The binder covers a mostly helical surface of the GST C-terminal domain-containing protein from Pseudictyota dubia, where acidic side chains lie beside a stretch of aliphatic and aromatic ones. The binder is a nanobody, and it meets this surface with its three CDR loops and part of its framework. All structures here are predicted, and the binding outcomes are computed from them rather than measured.

Target sequence: MQRYAAKKAGFYPTDDIDALVCDECCDTLEEFLLKFPFAAKDEEEKKAKRAEFVKGPMTEISKFIEQKIQDAGGKGFVASGPSVADIMLMVNVKSVESGFMDYINTDFYTNYPGITAVTTAMKEHPKVKAYYDSLN

Starting binder: DVQLQESGGGLVQAGGSLRLSCAASGSTFNIPMVGWWRQAPGKEREFVARIRISVNTKLADSVKGRFTISIDSAENTLALQMNRLKPEDTAVYYCFALGIMFYWGQGTQVTVSS

Predicted complex (target, then binder):
Amino acid sequence: MQRYAAKKAGFYPTDDIDALVCDECCDTLEEFLLKFPFAAKDEEEKKAKRAEFVKGPMTEISKFIEQKIQDAGGKGFVASGPSVADIMLMVNVKSVESGFMDYINTDFYTNYPGITAVTTAMKEHPKVKAYYDSLN
Amino acid sequence: DVQLQESGGGLVQAGGSLRLSCAASGSTFNIPMVGWWRQAPGKEREFVARIRISVNTKLADSVKGRFTISIDSAENTLALQMNRLKPEDTAVYYCFALGIMFYWGQGTQVTVSS
Repeated sequence: MQRYAAKKAGFYPTDDIDALVCDECCDTLEEFLLKFPFAAKDEEEKKAKRAEFVKGPMTEISKFIEQKIQDAGGKGFVASGPSVADIMLMVNVKSVESGFMDYINTDFYTNYPGITAVTTAMKEHPKVKAYYDSLN
Repeated sequence: DVQLQESGGGLVQAGGSLRLSCAASGSTFNIPMVGWWRQAPGKEREFVARIRISVNTKLADSVKGRFTISIDSAENTLALQMNRLKPEDTAVYYCFALGIMFYWGQGTQVTVSS
């Protein structure tokens, strides 16, 4: 089985152990999307569902990811450099900070210094910058 | 910015097949994660399938063995091959991508008649 797209872009680890860590973190970050409350009948229900999401799954995901980053030394999920897990984290953080998610505080991640450090580093990483420049 | 455009929806008889496509505006489909969600009338939007950039695929239990998700790198499109369709598969199908942010398509209607 080929890991074609990630390997072509240089964001999937070639080391088997690093690849397993990367996949585990991606699965965890994906829970943000899987558990996000997309549907609501009105603004009151939307606000309530998003408050529950923040208190529950969003906080649980963030605490787990923060601990994984701290356990790995604070610079990312794997030592070999930026991976798809780091990019997915950056995208999740950007989506919240942009204000596109009604009723979710844009400053939510200020309580997670590992997440903040990783996402800041990813924005400046040459491979990540080249990747996003190539999208246009 | 990434813009997503679905195509391939329509009316099909139960047991039939349909192939949905999603085109991403931009120079590359090299996005961390892309996939499909669906929403039936009166129901919550639900997950169908996704591909992570690592070619790691996941399908919802309700569609395993019937649906296949793939990326056509030559056409820079995401596809959902839907086989053995059931009336319960009737829904608006949304393409999604995890690019700079979460992006959603406008949706394409799939209707499965009994």

Residues are numbered sequentially along each chain, not by an antibody scheme. Every replacement is in the binder, and each variant is built on and compared with the parent sequence, meaning the best design up to that point.

Ser27Asn in CDR1 with Arg52Tyr in CDR2 leaves the predicted hold on the target far looser. In the parent, Ser27 only grazes the target's C-terminus, while Arg52 forms salt bridges with target Asp27 and Glu30 and rests against Cys26 and Met88. The variant cannot be placed reliably. Losing a positive charge at this acidic patch is the likelier cause, though the replacements are not tested separately.

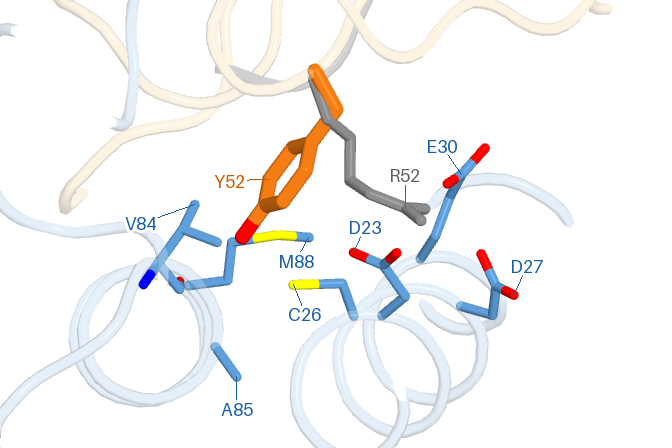
Arg52Tyr laid onto the parent pose near target Asp23, Asp27, Glu30 and Met88, with the old side chain gray, the new one orange and target residues blue. Here and below, any dashes link polar atoms that lie close in one sampled model; only those that persist from model to model count as bonds in the text.

Assuming the binder acquires Arg50Tyr and Ile53Leu in CDR2, the complex is expected to be about as stable as before. Tyr50 still lies against target Glu30, with a hydrogen bond in place of the salt bridge. Leu53 keeps target Val84 but trades Ala5 and Ala6 for Tyr131. The binder shifts, and its gains and losses appear to cancel. Neither replacement is kept.

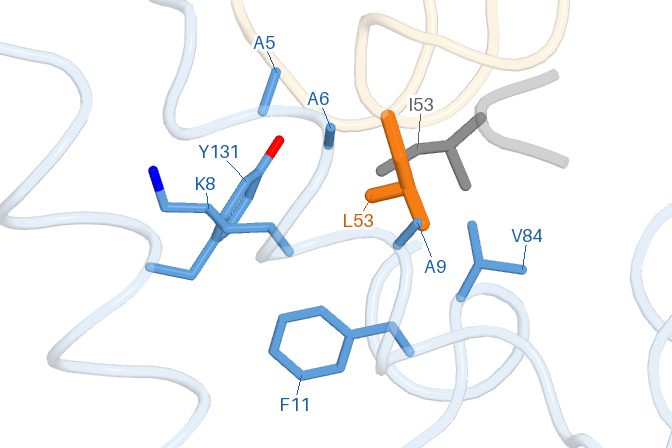
Ile53Leu with target Ala5, Ala6, Val84 and Tyr131.

If Leu98Val and Phe102Pro are made in CDR3, the binder is predicted to bind far worse. Leu98 normally sits on target Met88 and Val91, while Phe102 contacts target Phe32, Leu33, Ser95 and Met101 and hydrogen-bonds to Ser95 through its backbone. No dependable pose emerges. Valine has less reach, and proline removes both the aromatic ring and the backbone NH, so either could be responsible.

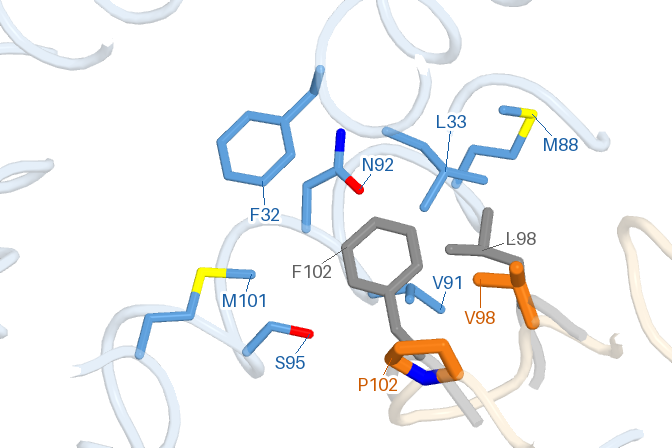
Leu98Val and Phe102Pro with target Phe32, Leu33, Met88, Val91 and Ser95.

Modelling Pro32Leu in CDR1 suggests poorer binding. Proline lies against target Ile87 and Tyr131, whereas leucine touches Val84 and Ile87 in a shifted pose. Some contacts appear elsewhere, but binder Asn30 and Ile53 lose backbone hydrogen bonds and Arg52 leaves target Met88. The compact, rigid proline may help seat the neighbouring loops.

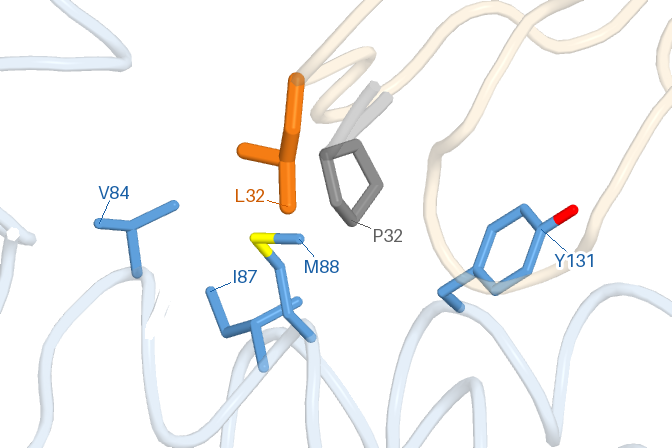
Pro32Leu with target Val84, Ile87, Met88 and Tyr131.

Upon Met33Thr in CDR1, the complex is predicted to form far less readily. Met33 leans on target Glu30, and with threonine there the binder finds no convincing placement. A short, branched side chain probably cannot fill the space that flexible methionine reaches.

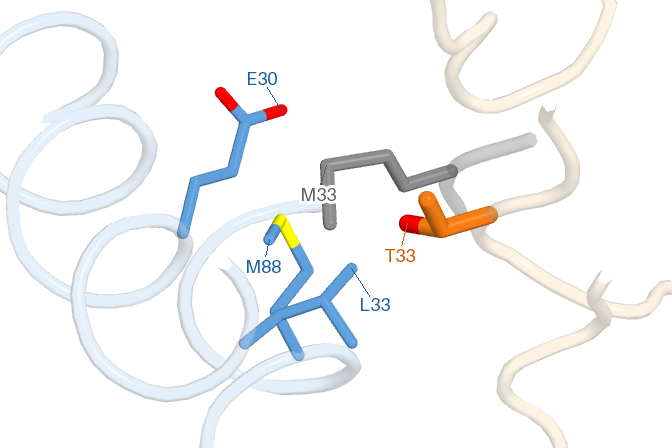
Met33Thr with target Glu30, Leu33 and Met88.

Met101Phe in CDR3 leaves the computed hold about as it was. The binder's methionine only skims the target, while phenylalanine settles against target Lys94, Ser95, Ser98 and Phe100. Meanwhile binder Ile53 loses its contact with target Ala5 and its backbone hydrogen bond to Ala6, which may offset the gain. The parent sequence stays.

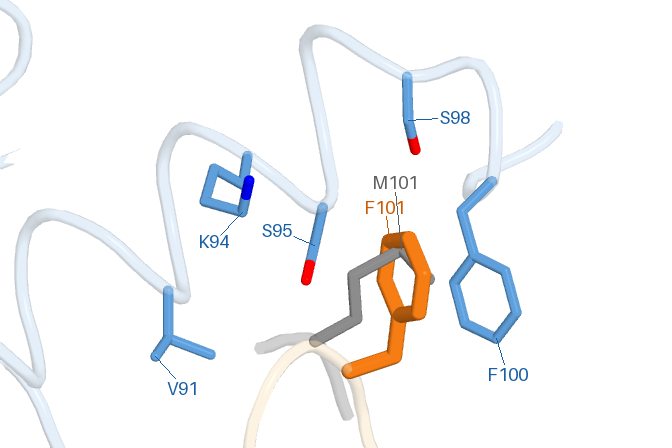
Met101Phe with target Lys94, Ser95, Ser98 and Phe100.

With Arg50Gly in CDR2, the complex is expected to be far less stable. Glycine removes the side chain that lies along target Glu30 and pairs with its charge, and the pose becomes uncertain. Since tyrosine is tolerated here alongside Ile53Leu, the position seems to need a side chain that reaches Glu30 more than it needs a positive charge. Glycine's flexibility may add to the harm.

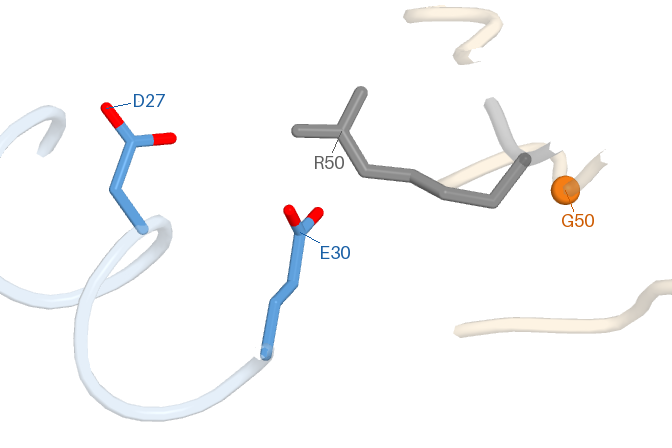
Arg50Gly with target Asp27 and Glu30.

If Gly99Leu and Phe102Tyr are made in CDR3, the binder is predicted to bind better. Leu99, like the glycine, only brushes target Val91 and Tyr132. Tyr102 keeps target Leu33 from the broader contacts of phenylalanine and adds a hydrogen bond to target Asn92. Elsewhere, binder Pro32 gains target Val84 and Ile53 loses its backbone bond to target Ala6. A ring with a hydroxyl plausibly suits this partly polar site, but leucine may also stiffen the loop, so the credit cannot be divided. Both replacements enter the parent sequence.

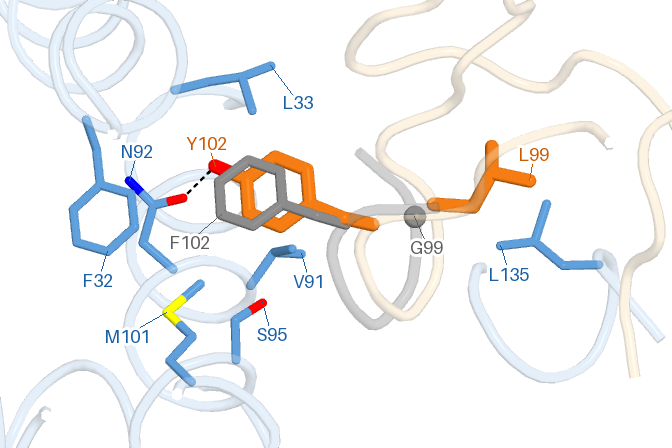
Gly99Leu and Phe102Tyr with target Leu33, Val91, Asn92 and Ser95.

Modelling Ile100Leu in CDR3 suggests essentially unchanged binding relative to this new parent. Both isomers rest on target Tyr132, which seems indifferent to where the side chain branches. Binder Arg50 picks up a salt bridge with target Asp27 without evident benefit, and the replacement is not kept.

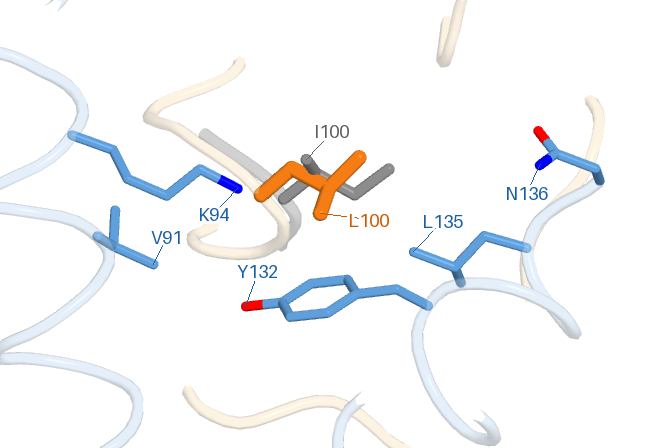
Ile100Leu with target Val91, Lys94 and Tyr132.

Upon Thr28Val in CDR1, the modelled complex forms about as readily. Neither residue makes a consistent contact with the target, which probably explains why exchanging a hydroxyl for a methyl matters so little. Threonine stays.

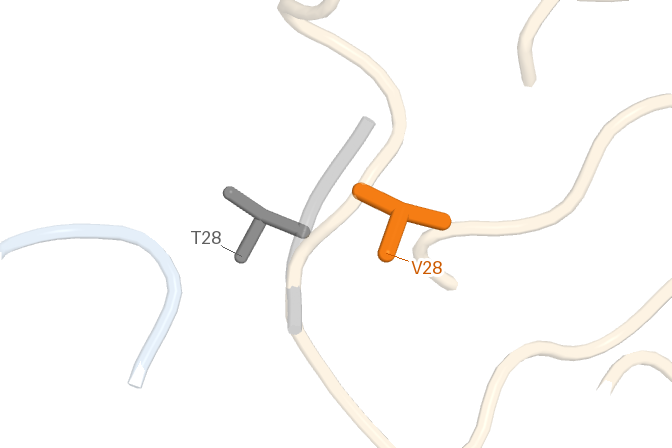
Thr28Val, with no target residue close enough to be drawn.

Asn30Gly in CDR1 with Val55Gly in CDR2 leaves the predicted hold much the same. Position 30 is only marginally in contact before and after, and Gly55 gives up valine's packing against target Met1, Gln2 and Arg3. As the pose shifts, binder Ile100 gains target Tyr131, while binder Arg50 and Met101 stop packing against target Glu30 and Phe100, respectively. Both replaced side chains look dispensable, but the parent sequence is retained.

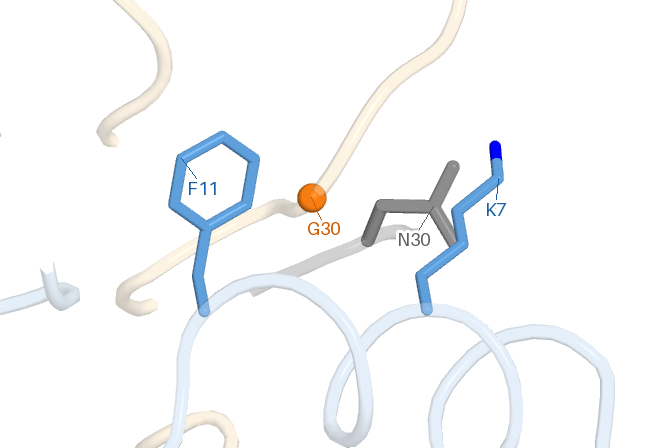
Asn30Gly near target Lys7 and Phe11, with the parent binder laid onto the new pose.

Assuming the binder acquires Asn30Ser in CDR1 and Tyr102Asn in CDR3, the complex is expected to be less stable. Ser30 loses what was already a glancing contact. Asn102 scarcely reaches the target, giving up tyrosine's packing on target Leu33 and its hydrogen bond to Asn92. Because position 30 tolerates glycine in the preceding variant, the missing ring is the more probable cause.

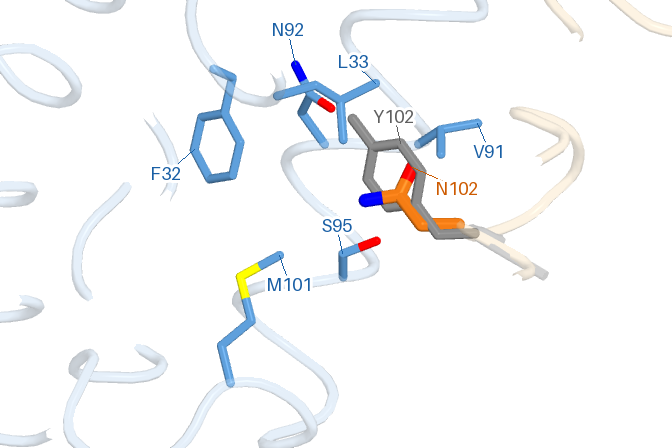
Tyr102Asn with target Leu33, Val91, Asn92 and Ser95.

If Arg52Asn and Lys58Phe are made in CDR2, predicted binding is far worse. Lys58 barely meets target Leu34, whereas Arg52 pairs with target Asp27 and Glu30, something a short, neutral asparagine cannot reproduce. The variant has no trustworthy pose. Both variants lacking Arg52 fare alike, which points to that residue, although each carries a second replacement.

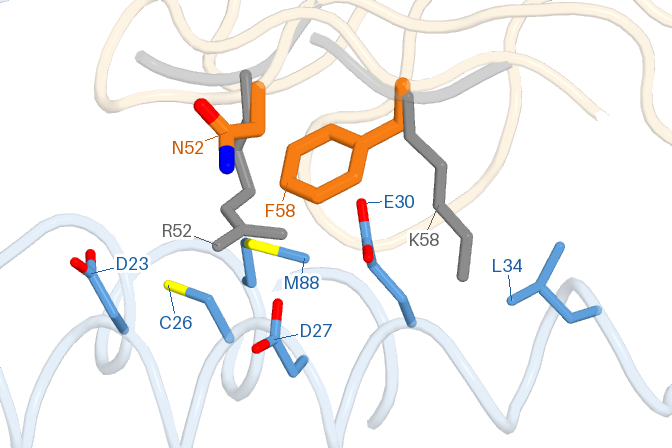
Arg52Asn and Lys58Phe laid onto the parent pose near target Asp27, Glu30, Leu34 and Met88.

Modelling Phe96Gly with Leu98Ile in CDR3 suggests far poorer binding. In the parent, Phe96 covers target Leu33 and Leu98 covers target Met88 and Val91, but the variant cannot be positioned with confidence. Removing the ring probably leaves a gap, and isoleucine, like valine earlier, branches close to the backbone and may fit poorly. Their separate effects are unknown.

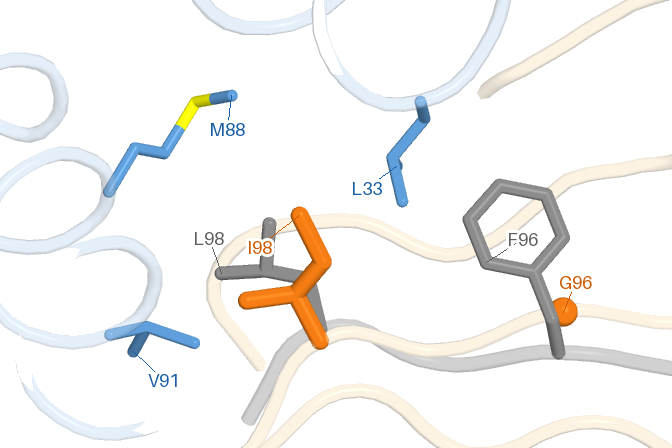
Phe96Gly and Leu98Ile with target Leu33, Met88 and Val91.

Upon Ile31Met in CDR1, the complex is predicted to form far more readily. Both side chains merely graze target Tyr131, so direct contacts do not explain the gain. Elsewhere, binder Met33, Glu44 and Leu99 gain packing on target Met88, Pro37 and Tyr132, respectively, while binder Pro32 and Trp37 lose target Val84 and Phe38. Methionine may let the binder settle a little differently. The replacement is kept.

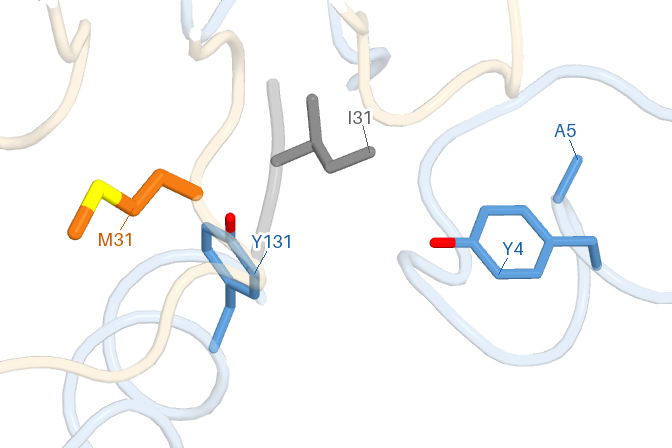
Ile31Met with target Tyr4, Ala5 and Tyr131.

The best design overall carries Ile31Met, Gly99Leu and Phe102Tyr. Its interface is modelled with confidence, and its predicted binding is far better than that of the starting binder.

Final binder: DVQLQESGGGLVQAGGSLRLSCAASGSTFNMPMVGWWRQAPGKEREFVARIRISVNTKLADSVKGRFTISIDSAENTLALQMNRLKPEDTAVYYCFALLIMYYWGQGTQVTVSS

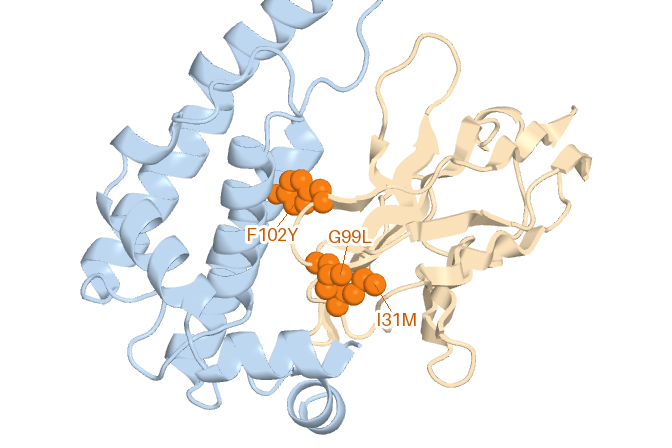
The final complex, with the target pale blue, the binder pale orange and the side chains of Ile31Met, Gly99Leu and Phe102Tyr as orange spheres.

The predictions favor a binder that serves both the acidic and the hydrophobic parts of this surface. On the acidic side, they favor arginine at binder position 52, which in the final design pairs with target Asp23, Asp27 and Glu30, and a long side chain at 50 that can bond to Glu30, either arginine or tyrosine. On the hydrophobic side, they favor keeping binder Pro32 against target Ile87 and Tyr131, binder Met33 against target Met88 and the side of Glu30, and binder Phe96 and Leu98 over target Leu33, Met88 and Val91. Framework residues Trp37, Phe47 and Trp104 extend this cover to target Leu34 and Phe38, though no variant tests them.

An aromatic ring is preferred at binder position 102, best as a tyrosine that reaches target Asn92 and comes with Leu99. Methionine is favored at 31, apparently for indirect reasons. Binder positions 28, 53, 55, 100 and 101 accept the replacements tried without gain, as does 30 with glycine. The predictions disfavor leucine at 32 and variants that remove the charge at 52, shorten 33 or 50, strip the ring from 96 or 102, or branch 98 near the backbone, although among these only the changes at 32, 33 and 50 are tested alone.